# Side-chain edits at the interface of a minibinder and a diphosphokinase

The binder covered a surface of strands, loops and a short helical stretch on 2-amino-4-hydroxy-6-hydroxymethyldihydropteridine diphosphokinase from Actinomycetes. This surface combined nonpolar side chains with aspartates and arginines.

Target sequence: MTAQIVPVLFAFGANLGDRGETIRSAQRELAEAPGIRGFAASSLRETIALTESGPDPDAPRYLNGVAAAQTSLSPHELLDLMQRIEGEHGRVRDARWGDRTLDIDLILYGGRAIHDERLVVPHPRAHERDFVLSPWLDLDPDAVLMGHGRVAVLLSRLGDTTRPFEEHADAQD

Starting 66-residue binder: KIYEKFKKKLSPKEYKEFLEFADKKLKKMFGISLEEYLETITSEKSENFDYFEYLYNQFKEKKASQ

Predicted starting complex, target first:
């Protein structure tokens, strides 16, 4: 029996606490979950928080990354898994910070466009988000955002405000 | 086979290049050979056919940018 293998791409963001460990902990949980295989993550990039009034350099900065994997889960089963992991990090909000600590989005589910009440794939704003496009391009220079074209072109037109993040700080020495 | 619909859209040389591109991508990103992957495509409605089409579009976009 040939197992169903659906390539997927996740996007991650965190802006509170140990942002890098928050993202990597979430990624480990995903990689170890039943129905997930072949997990490969991008380097992380740092971004200025984007509010409804525009970039806010005084807000805690985000770390962002993406990861590719294969899944046997349906889109809604995968969404349930993603939301469970987000909840584990979001429930323990630091009152000092007041913000959500982890976001996980689904950018690609096979080559399938999904649009229902729970899930829109690709994420409807991915084409406007350098913090999704930039780490995706780091992982896959040939990346294409369905409905919008080459990620490299999108990022070039949008501009890239993200910066590489050195998550293994010991190498800074 | 249903994945061969893309063969008609490319010259024989380009089709060979596409298959090599897809094989490299699948091996590098997902640890699976193209041959193994194609066995999972049983209809045009399968999730893996949709992704094979996505790879075809990646290939075309890459070639157009050169």
């Amino acid at each position: 029996m040939t197992a169903q293998i659906v390539p997927v791409l996740f996007a991650f963001g965190a802006n509170l606490g140990d942002r890098g460990e928050t993202i990597r902990s979430a990624q480990r949980e995903l990689a170890e979950a039943p129905g997930i295989r072949g997990f490969a993550a991008s380097s992380l990039r740092e971004t200025i928080a984007l509010t409804e009034s525009g970039p806010d350099p005084d807000a805690p900065r985000y770390l962002n990354g993406v990861a590719a994997a294969q899944t046997s889960l349906s889109p809604h089963e995968l969404l349930d898994l993603m939301q469970r992991i987000e909840g584990e990090h979001g429930r323990v909000r630091d009152a000092r910070w007041g913000d959500r600590t982890l976001d996980i989005d689904l950018i690609l589910y096979g080559g399938r466009a999904i649009h229902d009440e729970r899930l829109v794939v690709p994420h409807p704003r991915a084409h406007e988000r350098d913090f999704v496009l930039s780490p995706w391009l780091d992982l896959d220079p040939d990346a294409v955002l369905m409905g919008h074209g080459r990620v490299a072109v999108l990022l070039s037109r949008l501009g890239d405000t993200t910066r590489p993040f050195e998550e293994h700080a010991d190498a800074q020495d | 086979k249903i994945y061969e619909k893309f063969k008609k859209k490319l010259s024989p040389k380009e089709y060979k290049e596409f298959l090599e591109f897809a094989d490299k991508k699948l091996k590098k990103m997902f640890g699976i050979s193209l041959e193994e992957y194609l066995e999972t495509i049983t209809s045009e409605k399968s999730e893996n056919f949709d992704y094979f089409e996505y790879l075809y579009n990646q290939f075309k976009e890459k070639k157009a940018s050169q």

The binder made contact mainly through its second and fourth helices. Each candidate carried edits to the parent sequence, the best binder up to that point. All structures and outcomes were computed, and none was confirmed by experiment.

## 1. E47L/S65K

Edited by E47L/S65K, the binder was predicted to bind far less strongly. In its fourth helix, Glu47 had formed a salt bridge with target Arg112, and Ser65 had touched target Arg150. The candidate could not be placed reliably. Losing the charge pair or bringing lysine near an arginine could have been responsible.

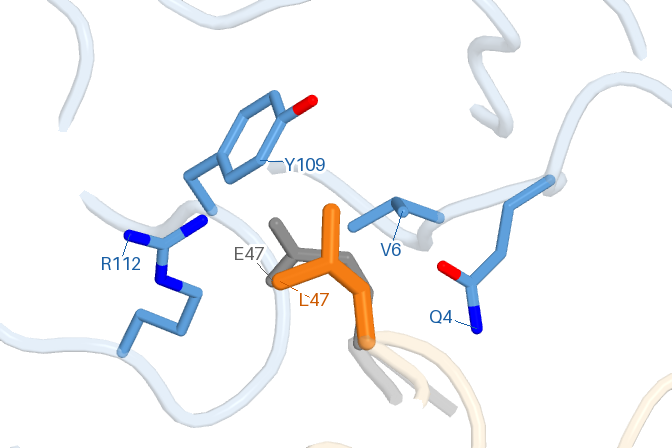
E47L beside target Val6, Tyr109 and Arg112, with the old side chain gray, the new one orange and target residues blue. Each close-up shows one of several predicted models, with close polar atoms joined by dashes; only those that persist from model to model count as bonds in the text.

## 2. M29Q

The M29Q candidate was computed to be a severely impaired binder. Met29, in the second helix, had rested against target Leu139 and Asp140, and no dependable binding geometry emerged with glutamine. A polar amide probably suited the surface around that leucine poorly.

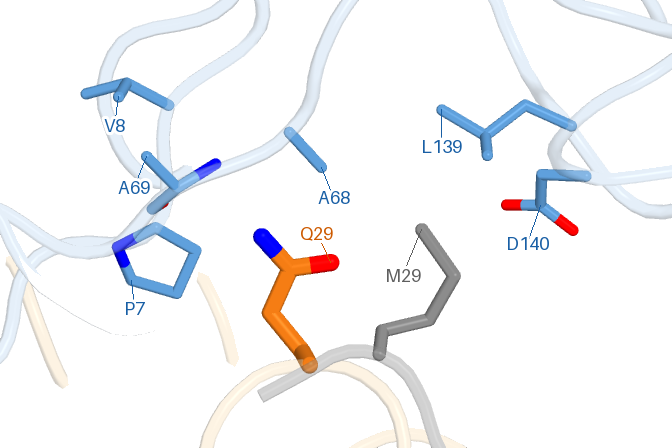
M29Q overlaid on the parent's pose, near target Ala68, Leu139 and Asp140.

## 3. E47D/D50L

Relative to the parent sequence, E47D/D50L made the predicted interaction stronger. The shorter Asp47 kept the salt bridge to target Arg112 and the contacts with target Val6 and Tyr109. One turn along, Leu50 retained contact with target Gly111 and also reached Arg112. That added packing may have helped, although neither edit was tested alone. Both were carried forward.

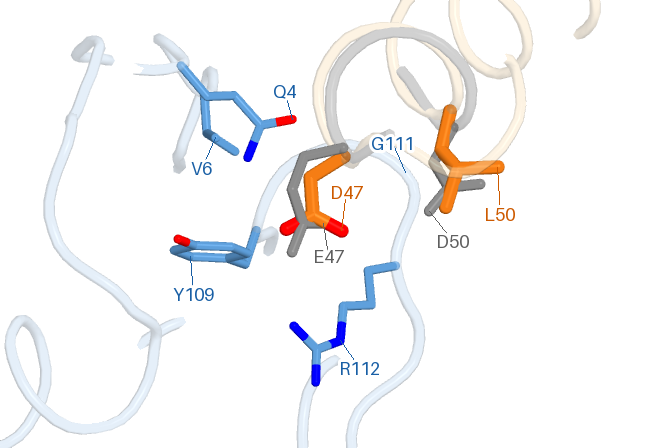
E47D/D50L with target Val6, Tyr109, Gly111 and Arg112.

## 4. Y54V/E61R

Candidate Y54V/E61R showed a large loss in predicted affinity. In the fourth helix, Tyr54 had lain against target Leu108, Val144 and Met146 and hydrogen-bonded to the Val144 backbone, whereas valine only grazed target Gly111. Arg61 lost the packing that Glu61 had made with target Val144 and Arg150. Valine was probably too short, and the two arginines may have repelled each other.

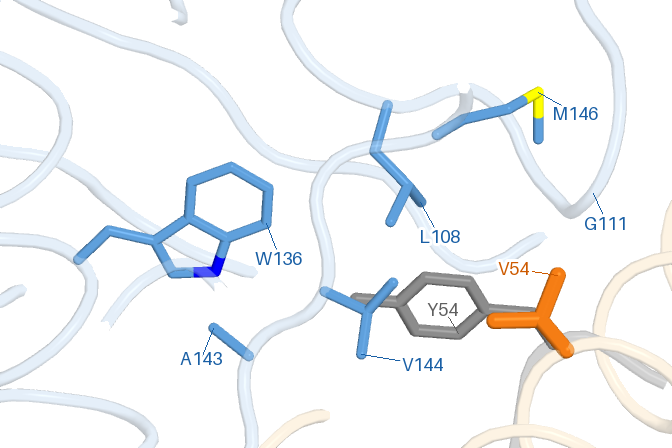
Y54V with target Leu108, Gly111, Val144 and Met146.

## 5. K28R/M29L

With K28R/M29L, the binder was expected to bind about as strongly as before. Lys28 had only brushed the target, whereas Arg28 formed a salt bridge with target Asp140 and a hydrogen bond to the target Leu139 backbone. Leu29 kept methionine's contacts, but binder Phe30 lost its backbone hydrogen bond to target Gln70. These changes may have offset one another, and the parent sequence was retained.

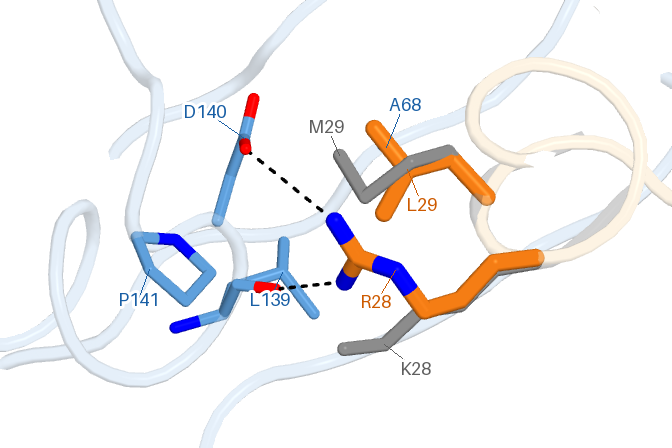
K28R/M29L with target Leu139, Asp140 and Pro141.

## 6. E61L

The computed verdict on E61L was an improved binder. Late in the fourth helix, leucine contacted target Val144 and Arg150, as glutamate had. A nonpolar side chain plausibly made a better match for the valine and the arginine's hydrocarbon stem. The edit joined the parent sequence.

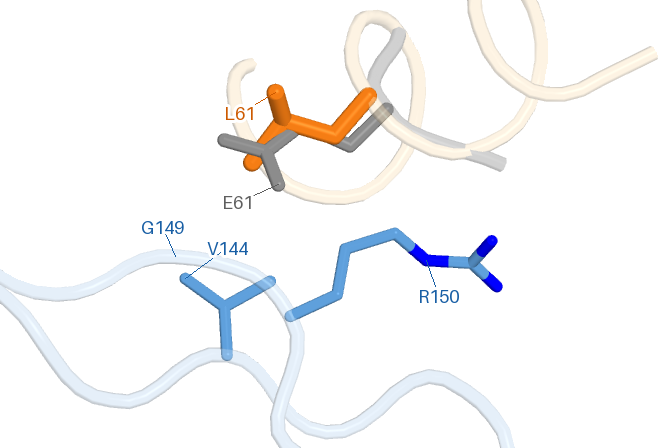
E61L with target Val144, Gly149 and Arg150.

## 7. S46T/Y51S

Compared with the parent sequence, S46T/Y51S made the modelled interaction far weaker. Binder Ser46, in a loop, had scarcely reached target Gln4, while Tyr51 had covered target Pro7, Leu108 and Gly110. The candidate's placement was uncertain, but removal of the aromatic ring seemed the likelier cause.

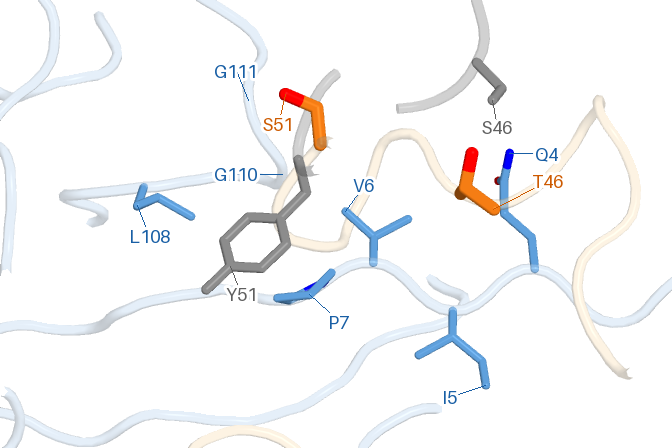
S46T/Y51S overlaid on the parent's pose, near target Gln4, Pro7, Leu108 and Gly110.

## 8. L50Q/Q58F

For L50Q/Q58F, computed affinity fell sharply. Binder Gln58 had hydrogen-bonded to target Asp140 and the Asp142 backbone, which a phenylalanine side chain cannot do. Gln50 also replaced the nonpolar partner of target Gly111 and Arg112. Without a reliable model of the complex, neither explanation could be checked.

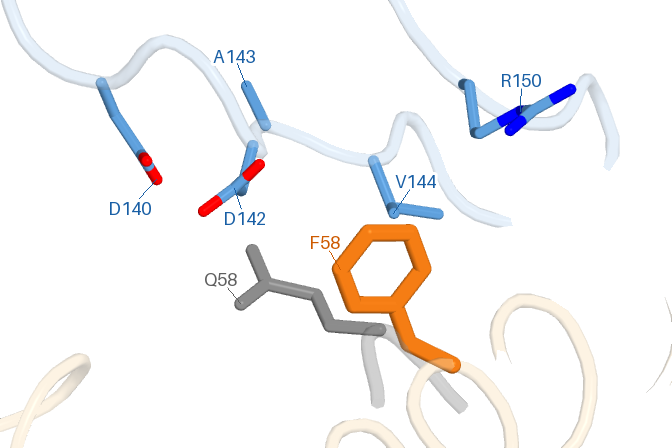
Q58F with target Asp140, Asp142 and Val144.

## 9. N48Y/Y51F

After the edits N48Y/Y51F, the binder was predicted to bind much less strongly. Tyr48 engaged target Gln4 and Ile5 more closely than asparagine had, and Phe51 kept tyrosine's contacts, so the edited sites did not explain the result. Elsewhere, binder Lys25, Asp47 and Leu50 lost packing against target Asp142, Tyr109 and Arg112, respectively, suggesting a shift in the overall fit.

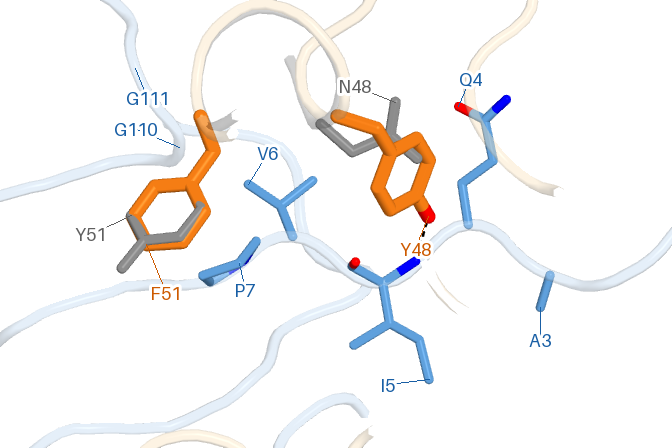
N48Y/Y51F with target Gln4, Ile5, Pro7 and Gly110.

## 10. K62I

The K62I candidate was modelled as a greatly impaired binder. Isoleucine, near the end of the fourth helix, still touched target Asp142 but lacked lysine's salt bridge to it. Binder Lys25 also lost its bridge to that aspartate, and binder Gln58 its hydrogen bond to target Asp140. Lys62 therefore appeared to support a wider polar network.

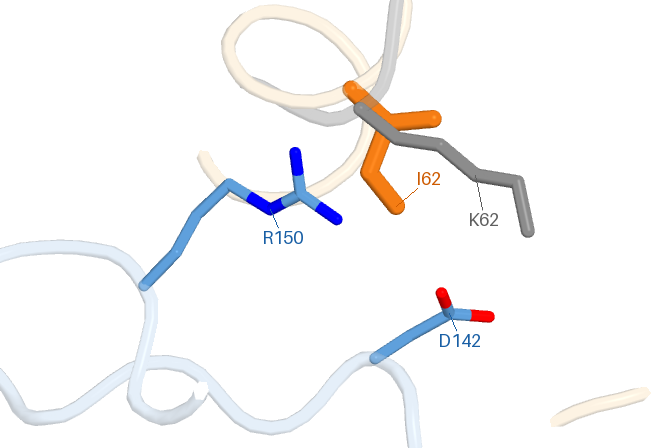
K62I with target Asp142 and Arg150.

## 11. F30Q/D47L

Relative to the parent sequence, F30Q/D47L greatly weakened the predicted interaction. Binder Phe30 had sat against target Pro7, Ala68, Ala69 and Gln70, and Asp47 had paired with target Arg112. No trustworthy pose remained, possibly because an aromatic anchor and a salt bridge were removed together.

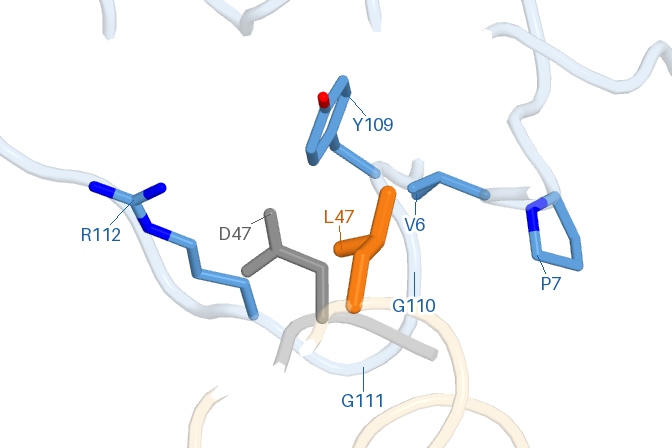
D47L overlaid on the parent's pose, near target Val6, Tyr109 and Arg112.

## 12. K25Y/Y54L

Candidate K25Y/Y54L gave a large loss in modelled affinity. Tyr25 hydrogen-bonded to target Asp140 but gave up lysine's salt bridges to Asp140 and Asp142. Leu54 reached target Gly111 and Met146 but lost target Leu108 and Val144, including the backbone hydrogen bond. Either edit could have accounted for the decline.

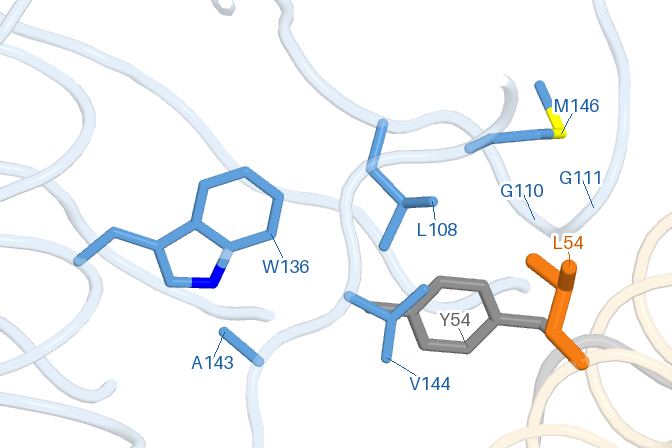
Y54L with target Leu108, Gly111, Val144 and Met146.

## 13. Y37F/N57E

Carrying Y37F/N57E, the binder was expected to bind less strongly. In the third helix, Phe37 preserved tyrosine's contact with target Pro7. Asn57 had lacked a steady partner, and Glu57 only skimmed target Val144. Binder Lys25 and Gln58 lost bonds to target Asp142 and Asp140, respectively, perhaps because the added negative charge disturbed this acidic region.

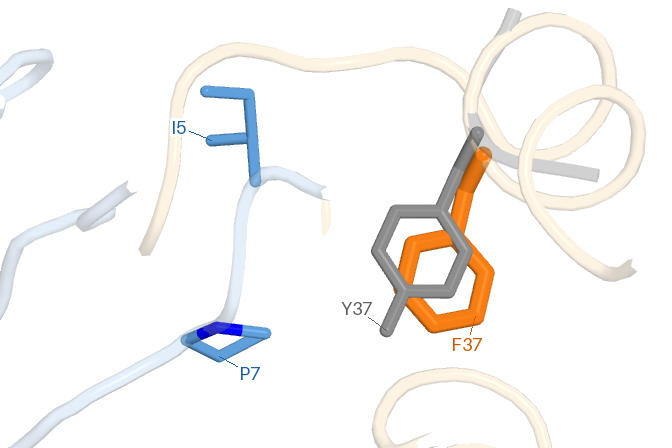
Y37F with target Ile5 and Pro7.

## 14. M29R/Y37F

The prediction for M29R/Y37F was a severely impaired binder. Met29 had contacted target Leu139 and Asp140, and Tyr37 target Pro7, but the new contacts could not be established. Despite the nearby aspartate, position 29 may have needed a nonpolar side chain, although Y37F could also have contributed.

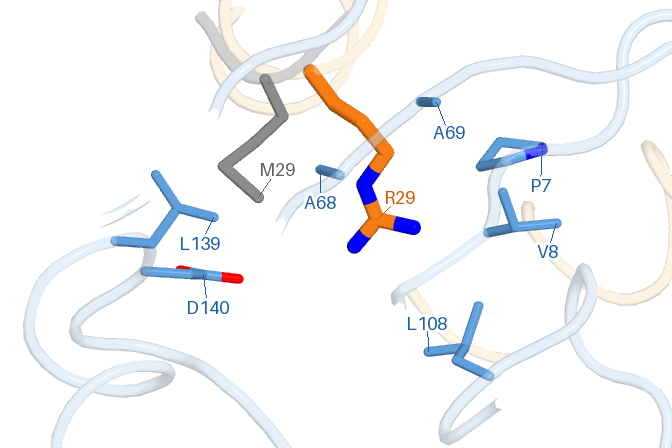
M29R overlaid on the parent's pose, near target Ala68, Leu139 and Asp140.

## 15. M29Q/N48K

Against the parent sequence, M29Q/N48K made the computed interaction far weaker. Binder Asn48 had made only glancing contact with target Gln4 and Ile5, and the candidate had no well-defined placement. M29Q alone had done similar damage in candidate 2, so glutamine beside target Leu139 was probably sufficient cause.

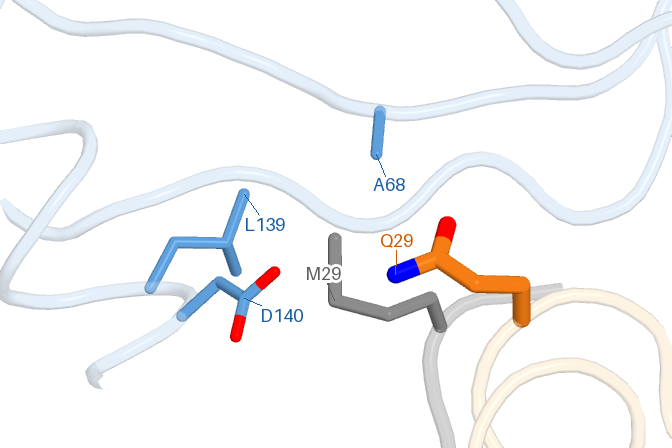
M29Q with target Ala68, Leu139 and Asp140.

## 16. M29L/S65A

Candidate M29L/S65A showed a gain in predicted affinity. Leu29 stayed against target Leu139 but no longer met Asp140. Ala65 gave up serine's hydrogen bond to target Arg150, and binder Phe30 lost its backbone bond to target Gln70. The contacts thus did not explain the gain, and neither edit was tested alone. Both were carried forward.

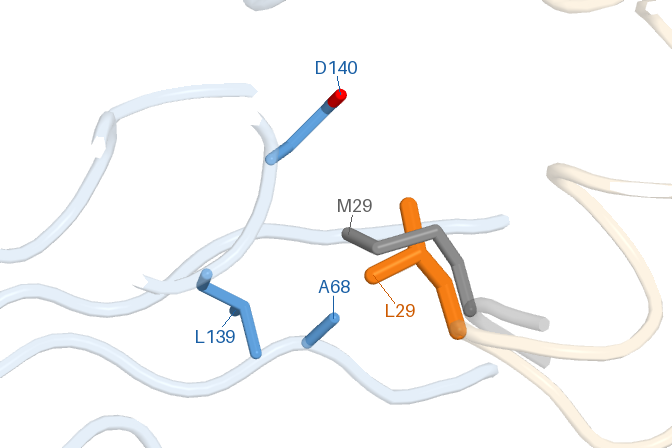
M29L with target Ala68, Leu139 and Asp140.

## 17. L61E/K62A

Edited by L61E/K62A, the binder was predicted to bind far less strongly. Glu61 lost leucine's contact with target Val144, Ala62 could not form the salt bridge to target Asp142, and binder Gln58 lost both its hydrogen bonds. Candidates 6 and 10 suggested that both edits contributed.

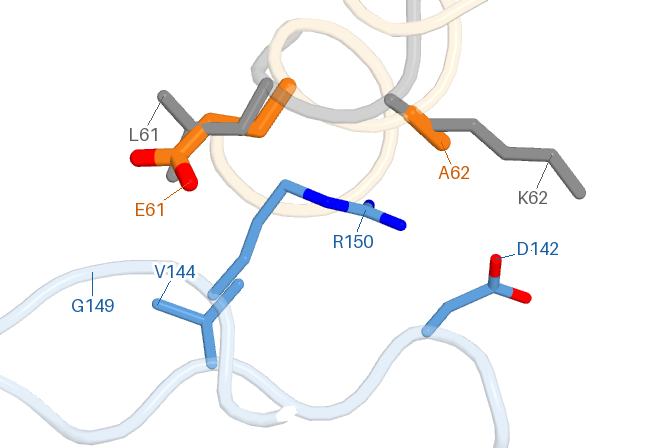
L61E/K62A with target Asp142, Val144 and Arg150.

## Final design and target preferences

Candidate 16 was the best design. It carried M29L/E47D/D50L/E61L/S65A, had a confidently modelled interface and was predicted to bind far better than the starting binder.

Final sequence: KIYEKFKKKLSPKEYKEFLEFADKKLKKLFGISLEEYLETITSEKSDNFLYFEYLYNQFKLKKAAQ

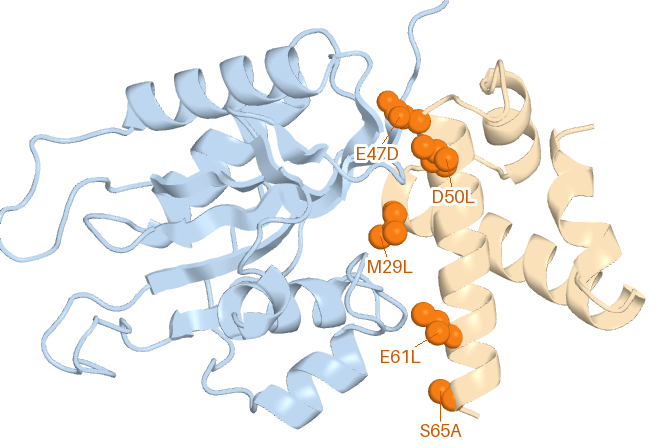
The final complex, with the target pale blue, the binder pale orange and side chains that differ from the start as orange spheres.

The predictions favored a nonpolar center, with binder Phe30 and Tyr51 against target Pro7, and binder Tyr54 spanning target Leu108, Val144 and Met146. Support for these rings came only from paired edits. Beside them, methionine or leucine suited binder position 29, facing target Leu139, and leucine suited position 61, facing target Val144.

Around this center, the predictions favored complementary polar groups. Binder Lys25 and Lys62 supplied positive charge to the target's Asp140/Asp142 loop, and binder Gln58 supplied hydrogen bonds. Target Arg112 was best served by aspartate at binder position 47 together with leucine at 50.

The clearest edits to avoid, each tested alone, were glutamine at binder position 29 and isoleucine in place of Lys62. The predictions also disfavored pairs that removed one of the three central rings, the acid at 47 or the amide at 58, as well as N48Y/Y51F. Additional hydrogen bonds did not by themselves ensure stronger predicted binding.